Scientist: What surface of the target does the binder cover?

Colleague: A patch of strands and neighboring loops on clitocypin, a peptidase inhibitor from Rhizoctonia solani AG-3. All structures and outcomes here are computed, with no experimental confirmation.

Scientist: The target sequence is MSLPQAGFYNLRITSSNDPGISPVGGMYATGQTTGNVVRLAALGNVNPEDRQVWQVDYTGEDTIIIQAAGTNDPMTFMHCNQVEDGEPIILGRPTAFTANRIQNEAGLDVISLTLKRTGVVFYAGQNQDNIMVLTADPEVDIPAWLFVSTSPE

The starting 75-residue minibinder is MSSSSRRRRMRRRFRRMVPRLLKRAMRKYDYDIDKVRRFALDLIEAVENPQFVAVVVEVFPEAVAEALRRRRRRR

The predicted pose of the binder on its target:
């Protein structure tokens, strides 16, 4: 089983029930500065300080840390202050997420990013305000990500 | 793959990753050793992997030596 190699990616949000991924459009993990939430935004049409390229490194066989590329600030990793339902993902010190390859409804391989606490699995997804958040034990539609290879900026 | 082989492979990965991350921190913090040490401790806490800790301890003295050389050259 192969997970994405360490490298640079745009991270496009999707889910297990997504019946297909249009090559046009999509919403992408977008970071700004340390302490701010990671939000979802269309690729390329962002403020100059916004970052949509992420450097992924492995800290275990299936655990990763994810850092915003194109910034000189070393504290721009995806981070959760707590492992709770609805917890926003912010930029800061790293959080090691478990990367899992799953298949969507169309059979496409996509990656879930998870944390566990007390037997509960939390998935990185988005809320109704397009903020990247943890979702506890989704029953039907599991949030997931398409790792789209790119270059550092 | 044996457990010792997996540990050796992971240690090799960390030996590439840790100097890179420390170098970024050194540049951002203008080679301030105390701030870089804080960053390294934050990494150790976040990664929660004994082999990662071992690699940081192994690499950090070399990073300090480089920082001291860089500060001297900058006058």
């Amino acid at each position: 089983m192969s997970l994405p190699q360490a490298g640079f990616y745009n991270l496009r949000i999707t889910s297990s029930n997504d019946p297909g991924i249009s090559p046009v459009g999509g919403m992408y993990a977008t970071g700004q500065t340390t302490g701010n939430v990671v939000r979802l935004a269309a690729l390329g049409n962002v403020n100059p300080e916004d970052r949509q390229v992420w450097q992924v490194d492995y800290t275990g066989e299936d655990t990763i840390i994810i850092q915003a590329a194109g910034t000189n600030d070393p504290m721009t990793f995806m981070h959760c202050n707590q492992v709770e339902d609805g917890e926003p993902i912010i930029l800061g010190r790293p959080t090691a997420f478990t990367a899992n390859r799953i298949q969507n409804e169309a059979g496409l391989d996509v990656i879930s990013l998870t944390l566990k606490r007390t037997g509960v699995v939390f998935y990185a997804g988005q809320n109704q305000d397009n903020i990247m958040v943890l979702t506890a034990d989704p029953e039907v539609d599991i949030p997931a990500w398409l790792f789209v290879s790119t270059s550092p900026e | 793959m044996s457990s010792s082989s997996r540990r050796r492979r992971m240690r090799r990965r960390f030996r590439r990753m840790v100097p890179r991350l420390l170098k970024r921190a050194m540049r951002k913090y203008d080679y301030d050793i105390d701030k870089v040490r804080r960053f390294a401790l934050d990494l150790i806490e976040a990664v929660e992997n004994p082999q990662f800790v071992a690699v940081v301890v192994e690499v950090f003295p070399e990073a300090v030596a480089e920082a001291l050389r860089r500060r001297r050259r900058r006058r």

Each variant is compared with the template, the best design so far. What does p.Phe52Leu do in the binder's third helix?

Colleague: It is predicted to be strongly deleterious. Phe52 has no lasting target contact, yet the variant cannot be placed reliably. The ring may support the binder's own fold.

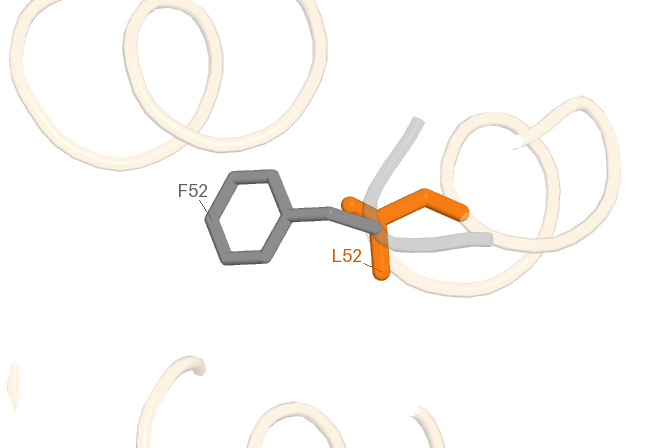
Mutation p.Phe52Leu overlaid on the template's pose, with the old side chain gray, the new one orange and no target residue (blue in close-ups) near enough to show. Only one of the repeated predictions is pictured each time, with dashes for its possible hydrogen bonds; only those that persist from model to model count as bonds in the text.

Scientist: And p.Leu43Ile, in the second helix?

Colleague: It is predicted to be neutral, so the template stays. Both hydrophobic side chains rest against target Phe77 and Pro94, though binder Arg24 loses its hydrogen bond to target Gln55.

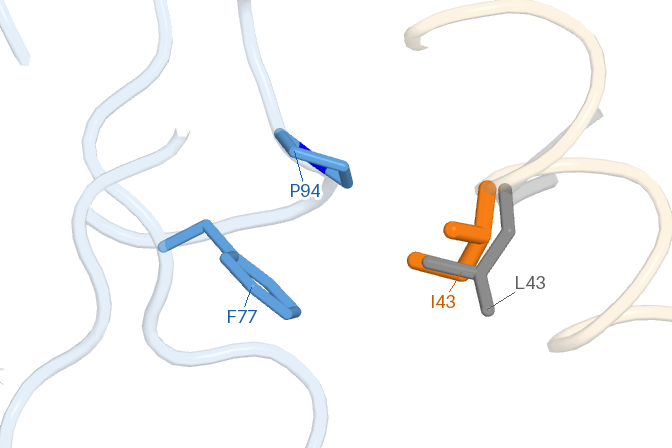
Mutation p.Leu43Ile beside target Phe77 and Pro94.

Scientist: Next door, p.Asp42Gln?

Colleague: That scores below the template. Asp42 touches target Met75 and forms a salt bridge with Arg93. Glutamine removes the charge, perhaps without compensation, and the binding position becomes uncertain.

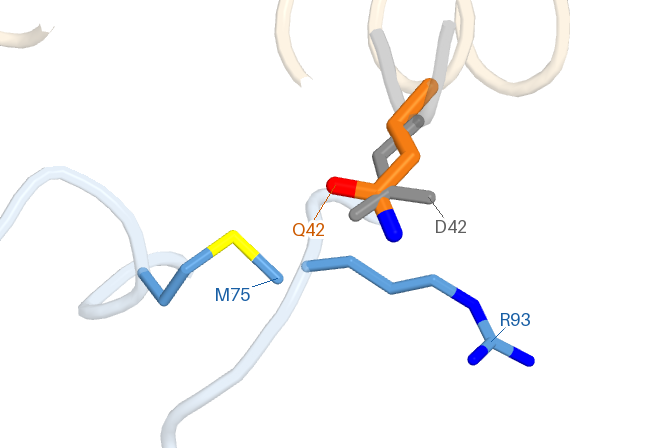
Mutation p.Asp42Gln with target Met75 and Arg93.

Scientist: What about p.Leu43Asp?

Colleague: It is predicted to be very harmful, and no dependable pose emerges. Since isoleucine is tolerated, the likely problem is burying a charge against nonpolar target Phe77 and Pro94.

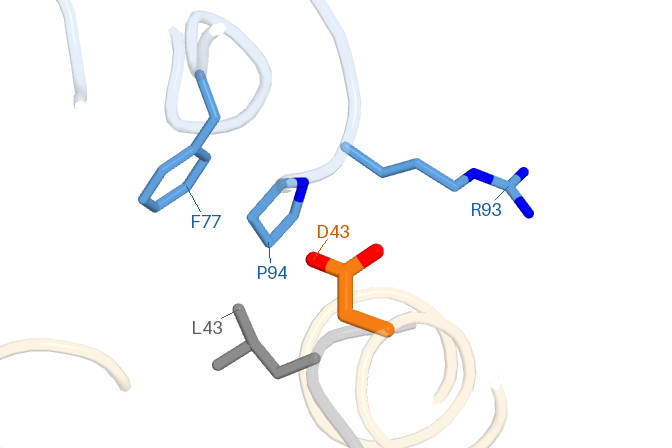
Mutation p.Leu43Asp overlaid on the template's pose, near target Phe77, Arg93 and Pro94.

Scientist: In the first helix, p.Arg20Leu?

Colleague: The variant is predicted to bind worse. Leucine cannot replace Arg20's salt bridge with target Asp57, which may be why the placement turns uncertain.

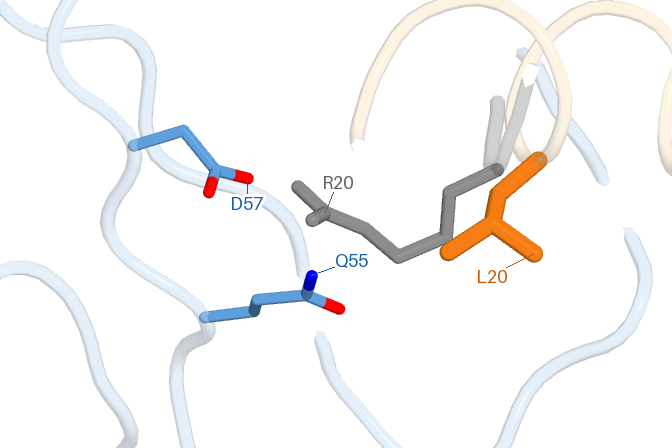
Mutation p.Arg20Leu with target Gln55 and Asp57.

Scientist: Further along, p.Lys28Gly?

Colleague: It scores far below the template, with no trustworthy pose. Lys28 lies against target Asp73 and Pro74. Glycine removes that packing and may also weaken the helix.

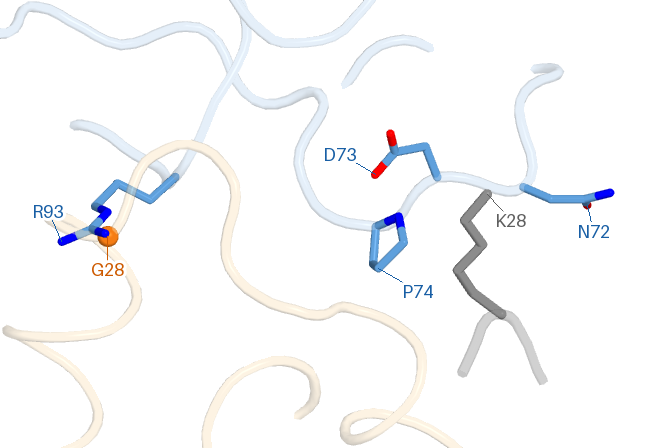
Mutation p.Lys28Gly overlaid on the template's pose, near target Asn72, Asp73, Pro74 and Arg93.

Scientist: How does p.Arg24Gln fare?

Colleague: It is predicted to be highly beneficial and becomes the template. Arg24 hydrogen-bonds to target Gln55 and Gln67. Gln24 keeps the Gln67 bond and settles against Pro74, while binder Arg20 takes over Gln55. A shorter, neutral side chain seems to fit this polar spot better.

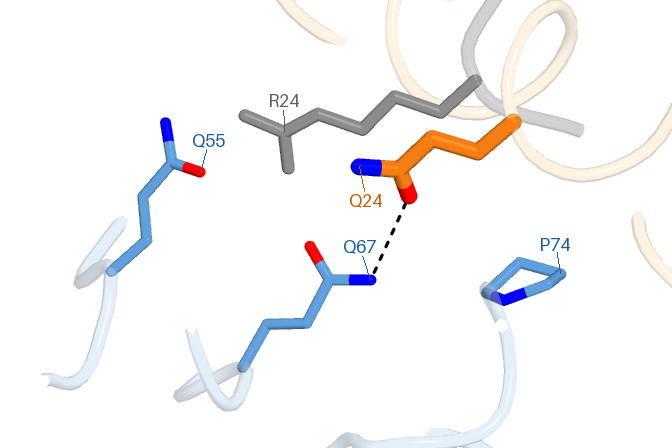
Mutation p.Arg24Gln among target Gln55, Gln67 and Pro74.

Scientist: And p.Asp42Tyr?

Colleague: It is predicted to be helpful and is carried forward. In the current template Asp42 only leans on target Arg93, whereas tyrosine covers both Met75 and Arg93. Its broad ring plausibly repays the lost charge in a way glutamine cannot.

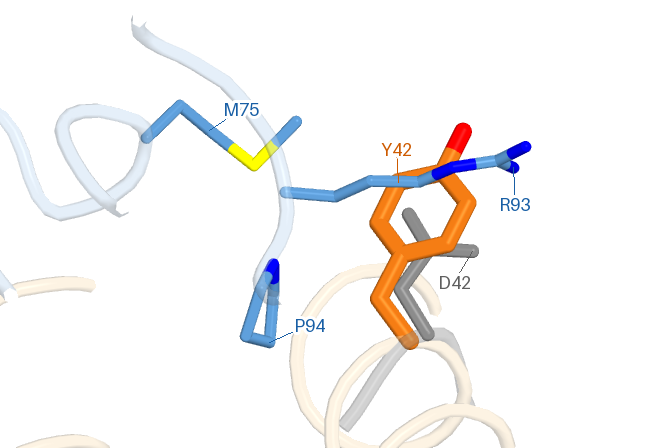
Mutation p.Asp42Tyr near target Met75, Arg93 and Pro94.

Scientist: What about p.Met17Trp with p.Phe39Asn, in the first and second helices?

Colleague: The pair is predicted to bind much worse, and its position is unresolved. Met17 sits against target Asp57, and Phe39 against Pro74, Met75 and Phe77. Tryptophan may crowd the former site and asparagine leave the latter exposed, but their effects cannot be separated.

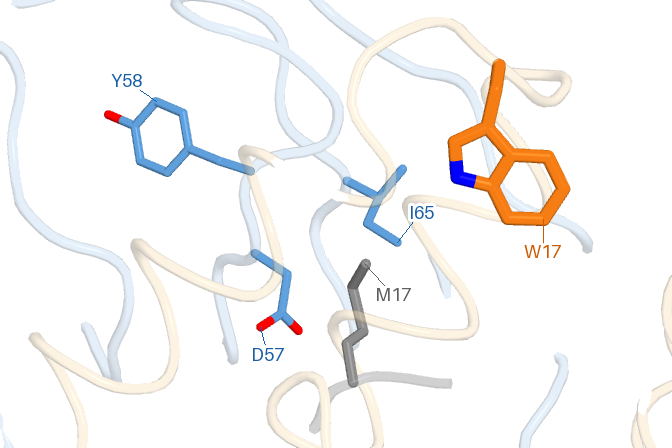
Mutation p.Met17Trp overlaid on the template's pose, near target Asp57, Tyr58 and Ile65.

Scientist: Then p.Ala25Ile with p.Lys28Arg, both in the first helix?

Colleague: Together they are predicted to be strongly deleterious. The binder docks differently, and position 25 loses touch with target Pro74. Position 28 leaves Pro74 and its salt bridge with Asp73, instead bonding with Gln55, Gln67 and Asp57. Isoleucine may be too bulky, or arginine may favor the other site.

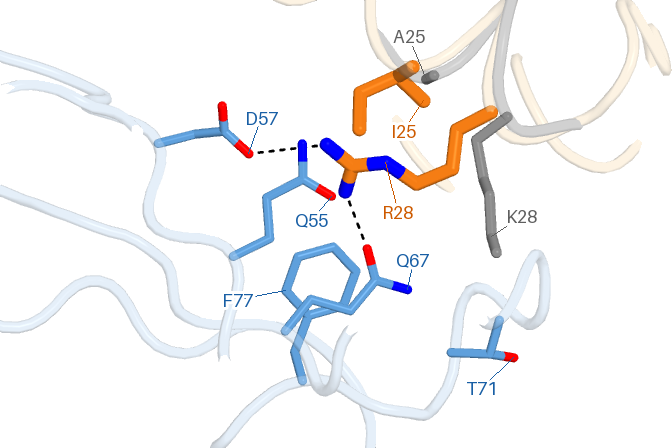
Mutations p.Lys28Arg and p.Ala25Ile, with the old binder overlaid on the new pose, near target Gln55, Asp57, Gln67, Thr71 and Phe77.

Scientist: In the same helix, p.Pro19Glu with p.Lys28Phe?

Colleague: This variant scores above the template and replaces it. Phe28 gives up the salt bridge but spreads across target Asn72, Asp73 and Pro74, and binder Gln24 gains hydrogen bonds to the backbone of Thr71 and Asn72. Binder Arg6 and Met10 lose contact with target Glu61 and Gly60, respectively. Position 19 stays clear of the target, though removing proline could steady the helix, so either mutation may contribute.

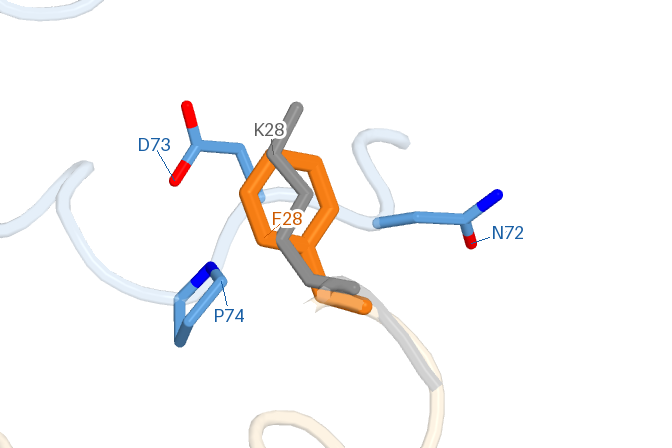
Mutation p.Lys28Phe with target Asn72, Asp73 and Pro74.

Scientist: And p.Leu21His with p.Phe28Lys, also in that helix?

Colleague: They are predicted to be very harmful. His21 keeps leucine's contact with target Phe77 and adds a hydrogen bond to Asp57, while binder Met10 reaches Glu61. But Lys28 touches only Asp73 and Pro74, and binder Gln24 loses its bond to Asn72. Poorer loop coverage or a polar group beside Phe77 could be responsible.

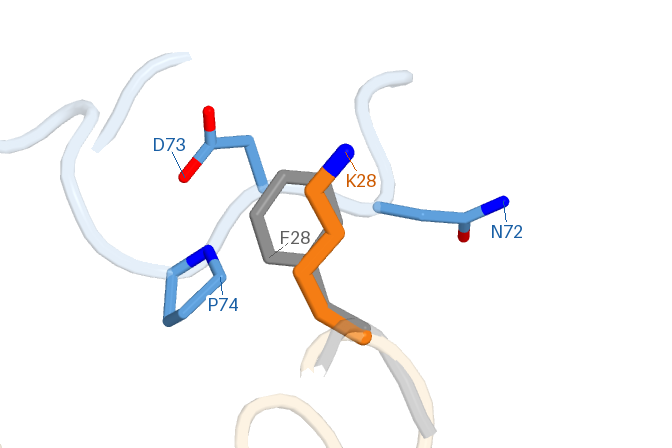
Mutation p.Phe28Lys with target Asn72, Asp73 and Pro74.

Scientist: What of p.Lys23Arg with p.Val57Asp, in the binder's first and third helices?

Colleague: They are predicted to be harmless but bring no gain, so neither is kept. Neither position engages the target before or after.

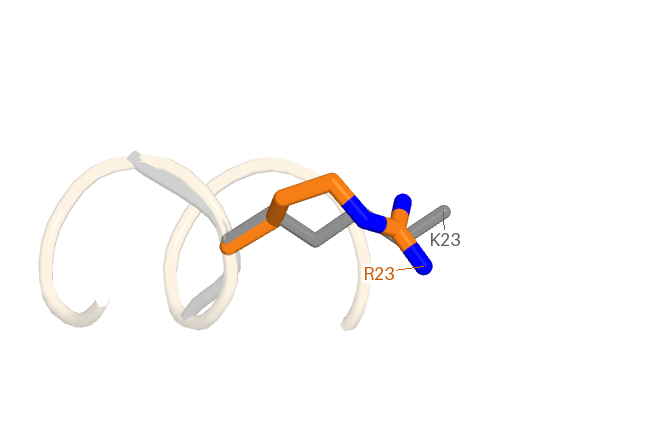
Mutation p.Lys23Arg, with no target residue near enough to show.

Scientist: And p.Ile44Arg, in the second helix, with p.Phe52Leu?

Colleague: The combination scores far below the template and lacks a reliable pose. Ile44 has no regular target contact, and Phe52 only grazes target Thr59. Since p.Phe52Leu alone is predicted to harm the starting design, it might account for this too.

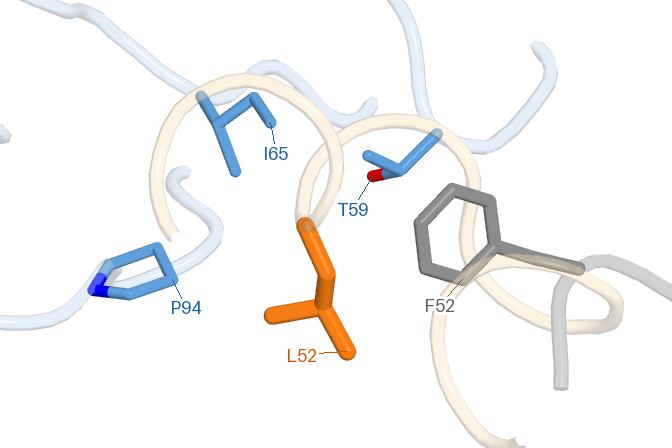
Mutation p.Phe52Leu overlaid on the template's pose, near target Thr59, Ile65 and Pro94.

Scientist: What about p.Ala46Met, in the second helix?

Colleague: It is predicted to bind worse. Methionine keeps alanine's contact with target Pro94 and also reaches Ile65. The contacts don't explain the drop, though space may be tight.

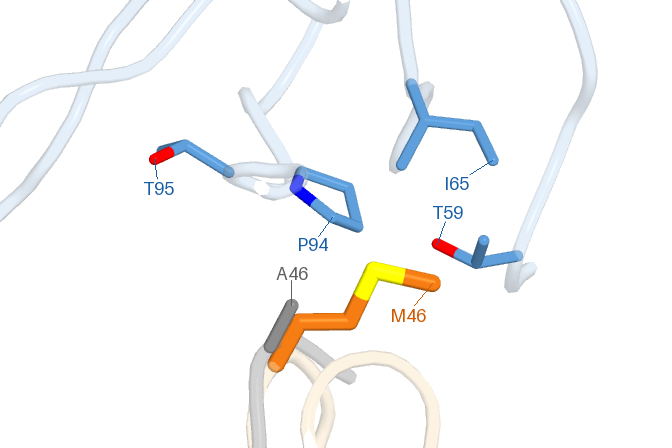
Mutation p.Ala46Met among target Thr59, Ile65, Pro94 and Thr95.

Scientist: And p.Leu68Glu, in the third helix?

Colleague: It is predicted to be neutral and is not kept. Position 68 stays off the interface, and a new salt bridge between binder Glu45 and target Arg93 brings no evident advantage.

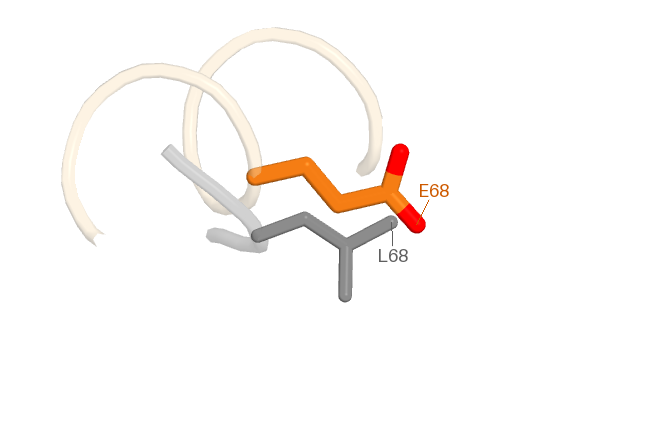
Mutation p.Leu68Glu, with no target residue near enough to show.

Scientist: Which design is best overall?

Colleague: The one carrying p.Pro19Glu, p.Arg24Gln, p.Lys28Phe and p.Asp42Tyr. It scores far above the start, with a confidently predicted interface, and reads MSSSSRRRRMRRRFRRMVERLLKQAMRFYDYDIDKVRRFALYLIEAVENPQFVAVVVEVFPEAVAEALRRRRRRR

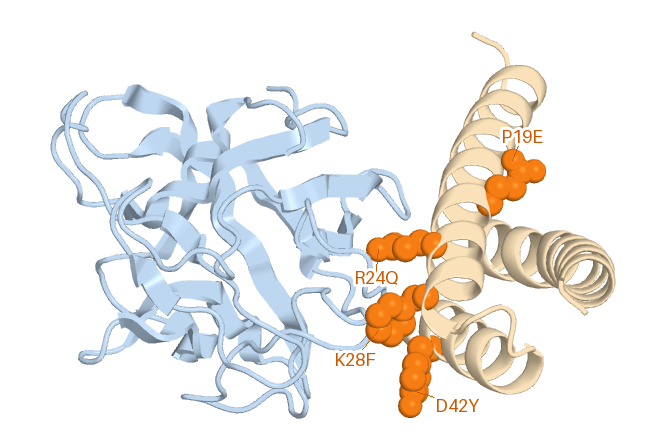
The whole final complex, with the target pale blue, the binder pale orange and the side chains that differ from the start as orange spheres.

Scientist: So what does this target want from a binder?

Colleague: The predictions favor enclosing the target's Pro74 loop with binder Ala25 and the aromatic Phe28, Tyr29 and Phe39, with Leu21 against target Phe77 and Tyr42 over Met75 and Arg93. They favor a neutral amide at binder position 24, bonding to target Gln67 and the loop backbone, and arginine at 20 for target Asp57 and Gln55. Binder Met17 covers target Asp57 and Ile65, while Phe14, Val47 and Asn49 meet Thr59, though none of these is tested alone.

They also favor keeping binder position 43 hydrophobic, 46 small and 52 phenylalanine, despite its minimal target contact. They argue against glycine at 28, aspartate at 43, glutamine at 42 and leucine at 20, and against assuming that an added contact makes a better design.